Minibinder design against a Nudix hydrolase domain-containing protein

The target was a Nudix hydrolase domain-containing protein, or possibly one domain of it: MIYKSPKLTADCVIFKDGGLVLIKRDKYPFEGSCALPGGFVEYGETVEQACTREVKEETGLDISELELIGVYSEPDRDPRGHTVTVAFLAGSVSGEQKAGDDAREVEVVRDWQDLKLAFDHNKIVDEAWKIFKGKSNGN

The starting design was a three-helix minibinder of 74 residues: YSEDEYPELFDELTSEENRILDAAHNVLQAEKERVAASGEATEEDIREIAMLKERVYALQREFVEDAAERREAQ

Folding the sequences together gives this model.
Amino acid sequence: MIYKSPKLTADCVIFKDGGLVLIKRDKYPFEGSCALPGGFVEYGETVEQACTREVKEETGLDISELELIGVYSEPDRDPRGHTVTVAFLAGSVSGEQKAGDDAREVEVVRDWQDLKLAFDHNKIVDEAWKIFKGKSNGN
Amino acid sequence: YSEDEYPELFDELTSEENRILDAAHNVLQAEKERVAASGEATEEDIREIAMLKERVYALQREFVEDAAERREAQ
Repeated sequence: MIYKSPKLTADCVIFKDGGLVLIKRDKYPFEGSCALPGGFVEYGETVEQACTREVKEETGLDISELELIGVYSEPDRDPRGHTVTVAFLAGSVSGEQKAGDDAREVEVVRDWQDLKLAFDHNKIVDEAWKIFKGKSNGN
Repeated sequence: YSEDEYPELFDELTSEENRILDAAHNVLQAEKERVAASGEATEEDIREIAMLKERVYALQREFVEDAAERREAQ
């Protein structure tokens, strides 16, 4: 008997070139909306490893110095099924974003505060921005 | 299909199936937002949200089952 549990994902907030790195979704749920890069944690990897891997696969960017934003676990945040995400803020980003082999449309959005993002990602970005602004103010 | 296959089958939905599911989910999300903005959920609000959720779930079951059948027909 398989033990039933929520699925686990990792998502990453990346501020780059004065904007927010987002992926445009091309399918249900939230088709046409922008979302944070991220994806499922695979068996045998840490949440940080999953975060870095998914960002690389989806955007081509290399990230490091991940800082935990929080865990977002509302049971209905993903209509497809109970999914918990661990959200990170990238402390360092390098490379050039690309429309990679697995990447959806990648955008660096400067006016991201005006966008309605997929899932609960607006909440995640709002918390990340507080952390990011704290670092920018010299703290 | 297995528990591990279920999420992958959402990637195999047709464009029409995606459109129908997104439409149903958008109605649910709009109602949840309306209720949240009011600051107080009535018994009728709770019931309506439950009905909209069940419609989304029913469509998901149907379309994921159809996708699984298409996968096996390959």

The site consisted mostly of loops. The binder's first helix lay against target K27, Y28, F40 and R80. Its second ran past target Y28, F30, E31 and P79 and formed salt bridges with D76 and K116, while its third reached target Y28, D76 and P79.

All structures and binding outcomes here were computed, not measured. Each round changed the binder, starting from the best design so far, called the reference.

Round 1. The D22Y, H25F, Q60W variant was built from the starting design and was predicted to bind far more weakly. In the second helix, D22 had hydrogen-bonded to the backbone of target Y28, F30 and E31, and H25 had rested against target Y28, F30 and P79. In the third, Q60 had bonded to target Y28 and P79. The variant could not be placed reliably, perhaps because bulky rings had displaced a close-fitting polar network.

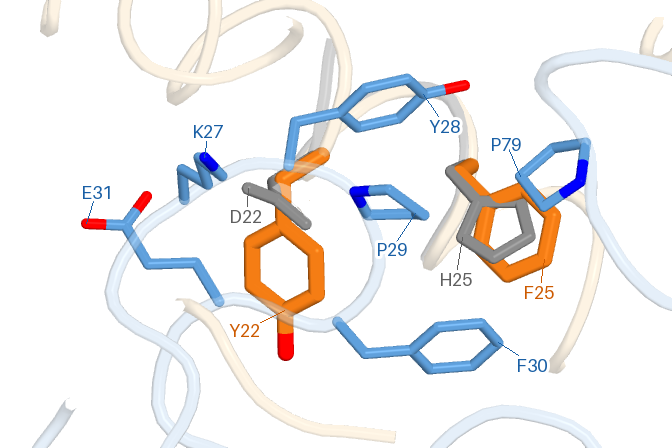
H25F and D22Y laid onto the reference pose near target Y28, F30, E31 and P79, with old side chains gray, new ones orange and target residues blue. In every panel, a dashed line is a polar contact in that particular model; the text follows the consensus of the predictions, so the two can differ.

Round 2. Modelling suggested that D22L with H25M greatly hindered recognition of the target. Again no dependable complex emerged. Leucine and methionine are not aromatic, but leucine cannot make aspartate's side-chain hydrogen bonds, a plausible cost beside the target's exposed backbone. The two changes were not tested separately.

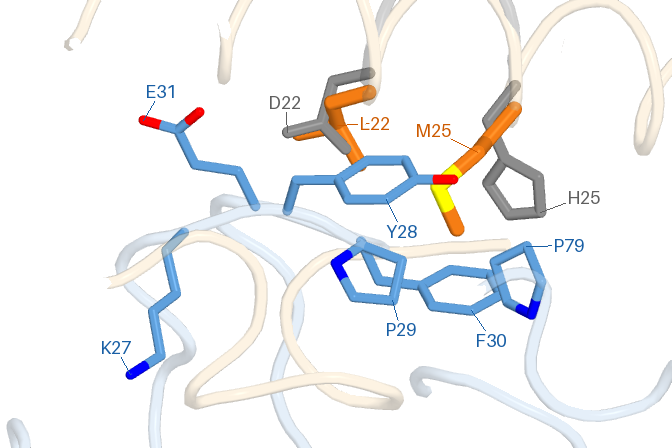
H25M and D22L laid onto the reference pose near target Y28, F30, E31 and P79.

Round 3. In the D22N, Q60N variant, predicted recognition was better, and it became the reference. D22 had sat near the like charge of target E31. Neutral N22 bonded to both that residue's side chain and its backbone, though the backbone bonds to target Y28 and F30 lapsed. The shorter N60 kept its bonds to target Y28 and P79. Relief of charge repulsion was a likely benefit, but neither change was isolated.

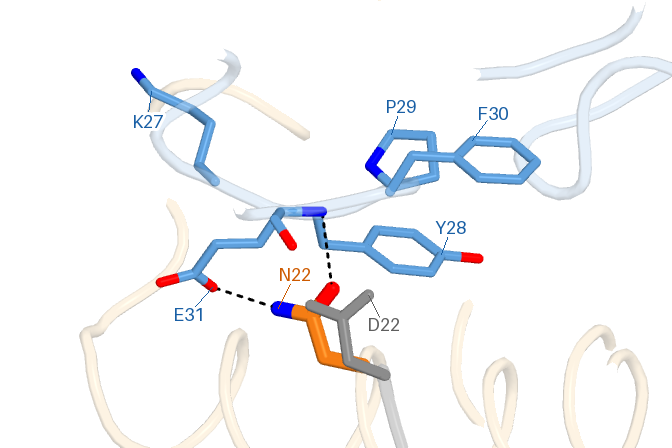
D22N beside target Y28, F30 and E31.

Round 4. The E3D, Y6E, A36R variant was predicted to be a weaker binder than the reference. In the first helix, E3 had made a backbone hydrogen bond to target K7, while Y6 had leaned on target K7 and R80 and bonded to T83. Neither replacement held a lasting contact, and position 36 had none before or after. Losing the tyrosine ring may have mattered most.

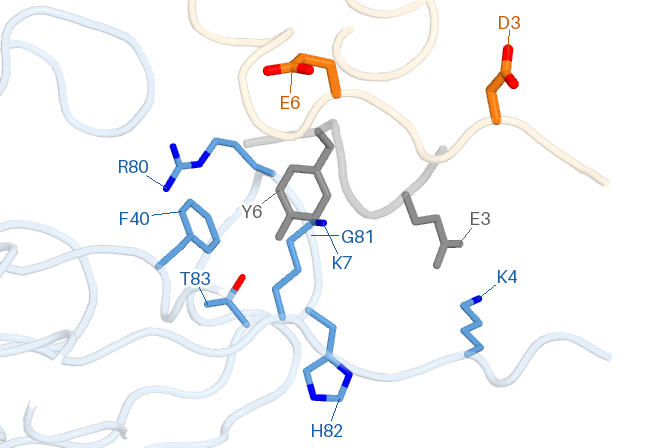
Y6E and E3D near target K7, R80 and T83.

Round 5. Modelling suggested that E3D with F10W severely hindered recognition. D3 lost the bond to target K7 and only grazed K4. In the first helix, F10 had lain against target Y28 and R80, whereas W10 lay against F40 and R80. Binder N60 also traded its bonds to target Y28 and P79 for one to R80, so the larger ring may have shifted the fit, although E3D could have contributed.

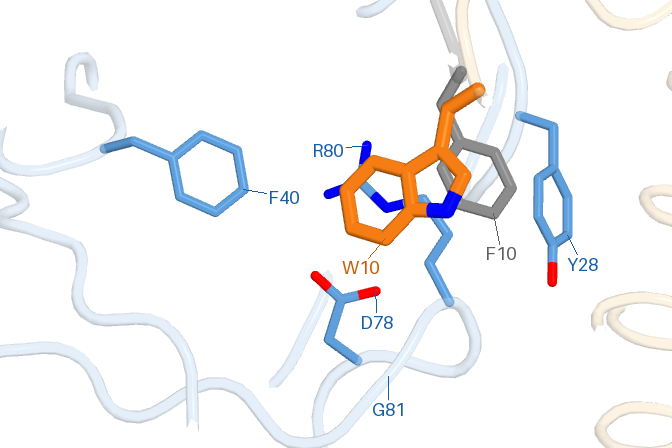
F10W among target Y28, F40 and R80.

Round 6. In the P7Y, N18S variant, predicted recognition was about the same, and the reference stayed. P7, in the first helix, had touched only target F40, while Y7 also reached K7, R80 and T83. In the second helix, S18 lost the bond that N18 had made to the backbone of target Y28. A gain and a loss may have cancelled.

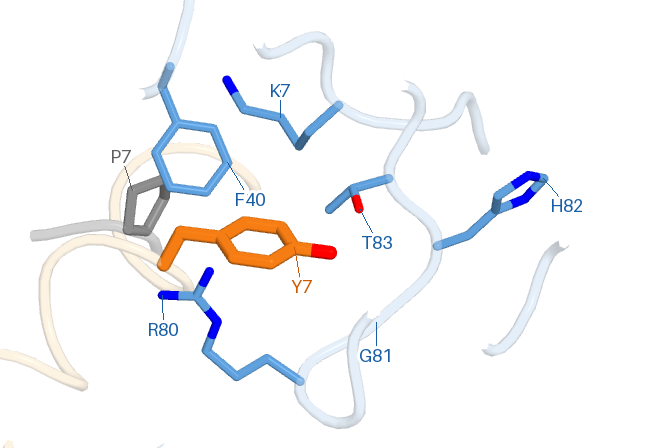
P7Y beside target K7, F40, R80 and T83.

Round 7. The Y1M, P7Y, R61Y variant was predicted to be the stronger binder and replaced the reference. Y7 again spread across target K7, F40, R80 and T83, and binder Y6 gained a bond to the backbone of target R80. Positions 1 and 61 had no persistent contacts before or after. The contacts pointed to Y7, whose ring suits both an aromatic neighbour and the hydrocarbon stems of lysine and arginine, but this round could not assign the credit.

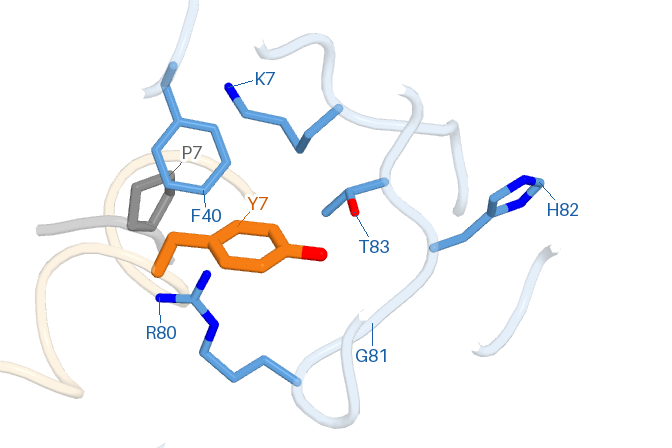
P7Y with target K7, F40, R80 and T83.

Round 8. Modelling suggested that N18D with N22K strongly hindered recognition. N18 had bonded to the backbone of target Y28, and N22 to target E31. Both replacements merely brushed the target, and lysine formed no salt bridge with E31. Aspartate cannot donate a hydrogen bond as asparagine does, and lysine may have been too long for this spot.

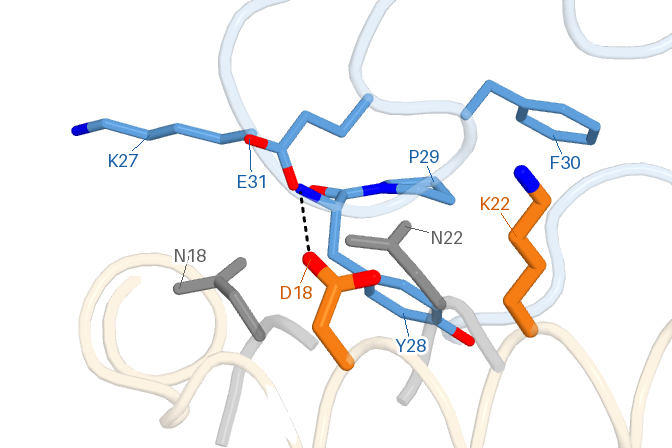
N22K and N18D near target K27, Y28 and E31.

Round 9. In the N18S variant, predicted recognition was intact but no better, so the change was not kept. This time serine preserved the bond to the backbone of target Y28 and added one to E31. A small hydroxyl group apparently could stand in for the amide, which also made N18S an uncertain explanation for round 6.

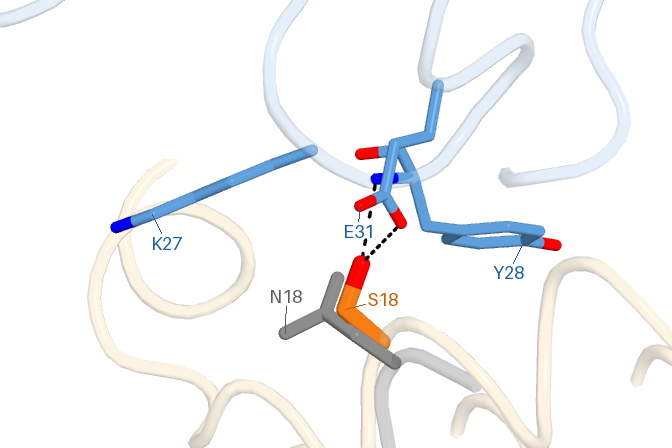
N18S beside target K27, Y28 and E31.

Round 10. The F10V, K32R, V56Y variant was predicted to be a far weaker binder. F10 had contacted target Y28 and R80, K32 in the second helix had paired with target D76, and V56 in the third had skimmed target Y28 and P79. The model found no trustworthy arrangement for the complex. Arginine kept the charge, so the altered shapes at 10 and 56 were the likelier causes.

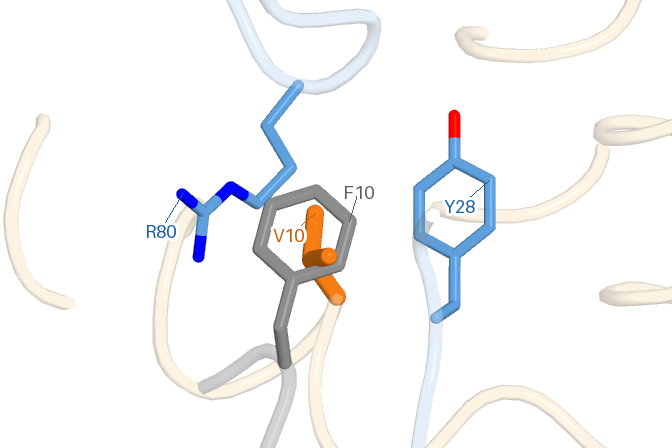
F10V near target Y28 and R80.

Round 11. Modelling suggested that E3Q enhanced recognition, and the change was carried forward. E3 had bonded to the side chain and backbone of target S5. Q3 kept the backbone bond and settled against target Y3 and K7. Target Y3 also gained backbone bonds from binder M1 and S2 and a contact with binder Y6. Removing the charge probably let the two chains' N-terminal segments lie closer together.

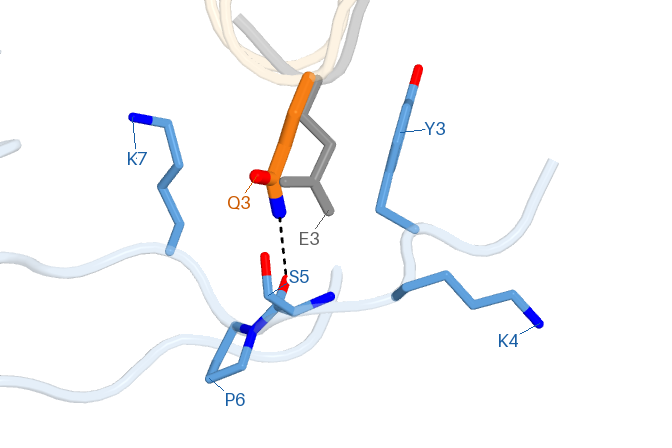
E3Q beside target Y3, S5 and K7.

Round 12. In the Y61L variant, predicted recognition was essentially unchanged, and Y61 was retained. In the current reference, this third-helix tyrosine touched target M1 and bonded to its backbone. Leucine made no lasting contact, which suggested that this attachment to the target's chain end contributed little.

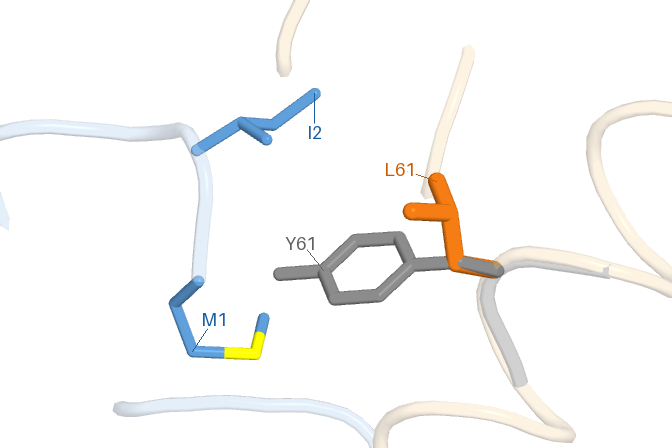
Y61L near target M1 and I2.

Round 13. The Y6D, N22V variant was predicted to bind far more weakly. Y6 had rested on target Y3 and bonded to the backbone of R80, while N22 had touched target Y28 and bonded to E31. No reliable complex was obtained. Aspartate lacks the ring's reach and valine cannot replace the amide's bond, so either change could have been responsible.

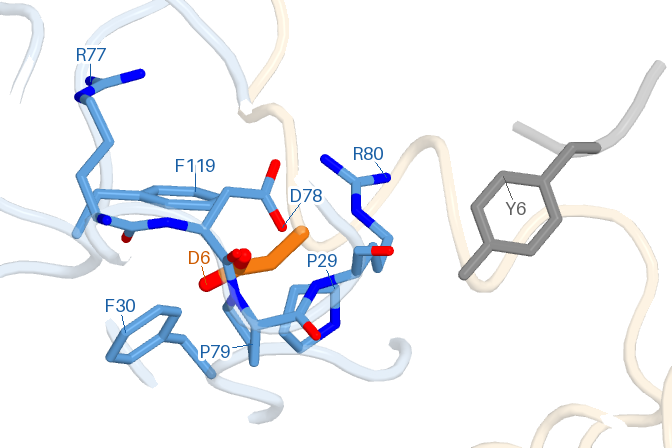
Y6D laid onto the reference pose, with target F30, D78, P79 and R80.

Round 14. Modelling suggested that F10Q had little effect on recognition, and it was not adopted. Glutamine stayed against target R80 but gave up Y28. Binder Y7 lost touch with target R80 and T83, while binder Y57 and Y61 gained bonds to target M1 and Y3, respectively, possibly in compensation. An aromatic ring at 10 thus appeared dispensable.

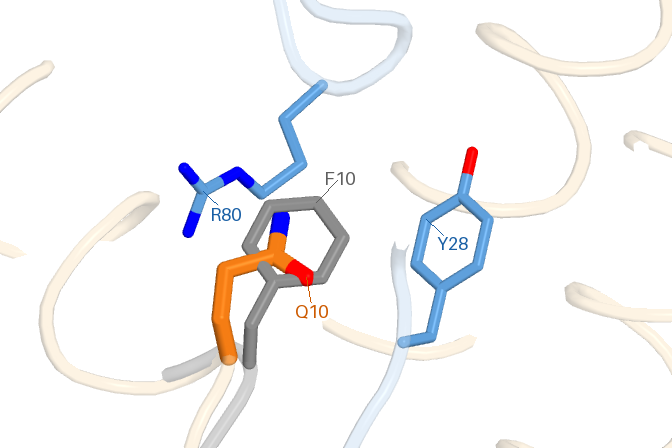
F10Q beside target Y28 and R80.

Round 15. In the E33D, Y57N variant, predicted recognition held about level, leaving the reference in place. D33, in the second helix, preserved the salt bridge with target K116 despite being shorter. Y57, in the third, had only grazed the target loop around P79, as did N57. Retaining the charge and trimming a marginal contact seemed to cost little.

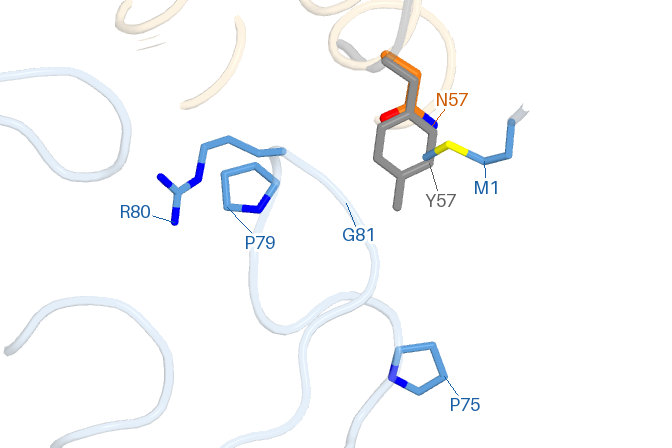
Y57N near target P75, P79, R80 and G81.

Round 16. The N18S, L21A, K53L variant was predicted to be a much weaker binder. S18 touched target Y28 without the backbone bond, and A21, in the second helix, met that ring with less surface than leucine offered. L53, in the third helix, lost the salt bridge with target D76. Binder N22 also lost its bond to target E31. Since N18S alone had been tolerated, L21A, K53L or the combination was the probable cause.

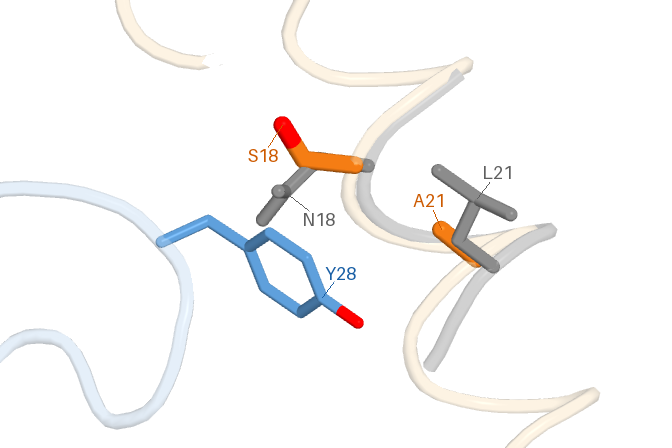
N18S and L21A beside target Y28, with the old binder laid onto the new pose.

Round 17. Modelling suggested that Y7Q hindered recognition. Glutamine still touched target K7 and F40 but no longer reached R80 or T83, and binder M1 and S2 lost their backbone bonds to target Y3. This single change supported the idea that a broad ring at 7 helped seat the first helix.

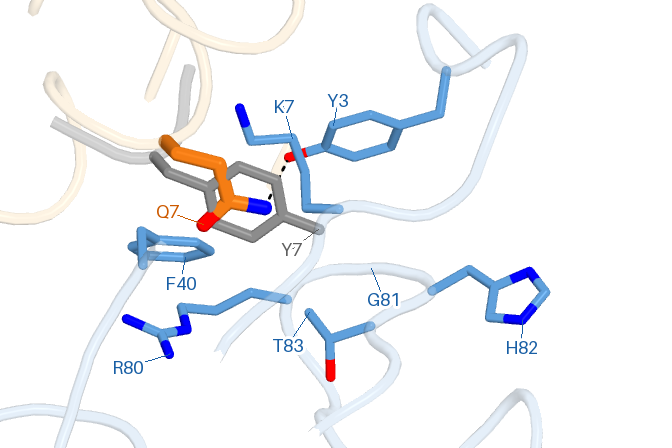
Y7Q among target K7, F40, R80 and T83.

Round 18. In the F10V variant, predicted recognition was far poorer. Valine still touched target Y28 and R80, so its own contacts did not explain the drop. Elsewhere, binder Y7, D11 and N18 lost interactions with target T83, K27 and Y28, respectively. Given that glutamine had been tolerated, valine's short, branched shape, which is less favorable in helices, may have disturbed the fit. This change could also have accounted for round 10.

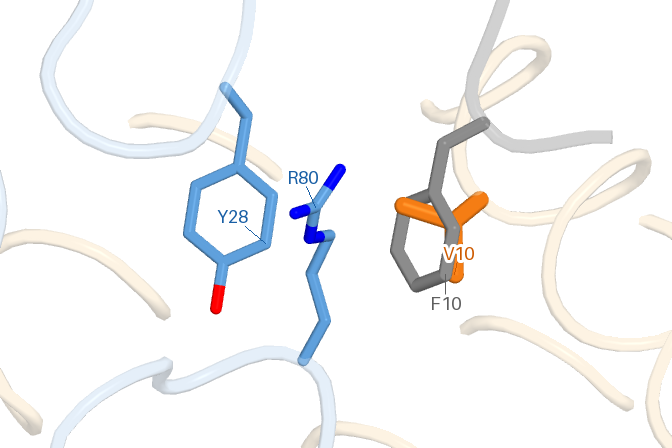
F10V beside target Y28 and R80.

Round 19. The S2T, Y61N variant was predicted to be neither clearly stronger nor weaker, and was not kept. T2, ahead of the first helix, preserved the bond to target Y3, as expected for one made through the backbone. N61 touched target M1 and bonded to its backbone just as tyrosine had.

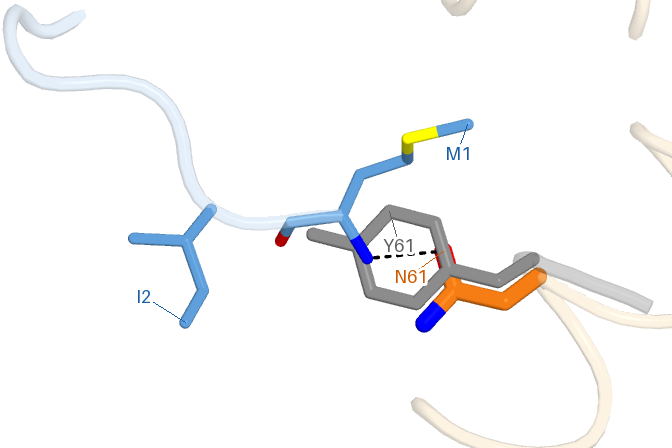
Y61N near target M1 and I2.

The best design came from round 11 and carried Y1M, E3Q, P7Y, D22N, Q60N and R61Y. It had a confidently modelled interface and was predicted to bind far better than the start: MSQDEYYELFDELTSEENRILNAAHNVLQAEKERVAASGEATEEDIREIAMLKERVYALNYEFVEDAAERREAQ

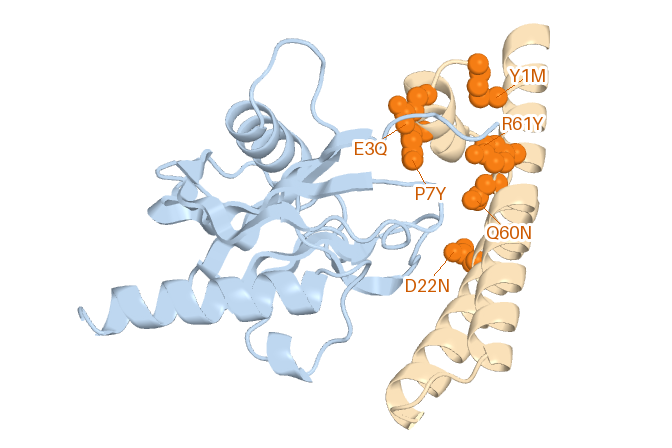
The whole final complex, with the target pale blue, the binder pale orange and side chains that differ from the start shown as orange spheres.

The predictions favored a binder that wrapped target Y28 and bonded to the loop around it. That meant small polar side chains at binder 18 (asparagine or serine) and asparagines at 22 and 60, alongside L21 and H25. Every variant with an aromatic, aliphatic or lysine residue at 22 fared far worse, though each carried other changes too.

In the first helix, the predictions favored tyrosine at 7 to span target K7, F40, R80 and T83, and neutral glutamine at 3 against target Y3. They also supported keeping Y6, since both variants with an acid there lost ground. Position 10 accepted phenylalanine or glutamine, whereas valine was strongly disfavored and tryptophan was suspect.

At the edge of the site, the favored designs kept binder K32 and K53 paired with target D76, and an acid at 33 facing target K116, although none of these was tested alone. Binder positions 2, 57 and 61 tolerated substitution with little predicted effect on binding.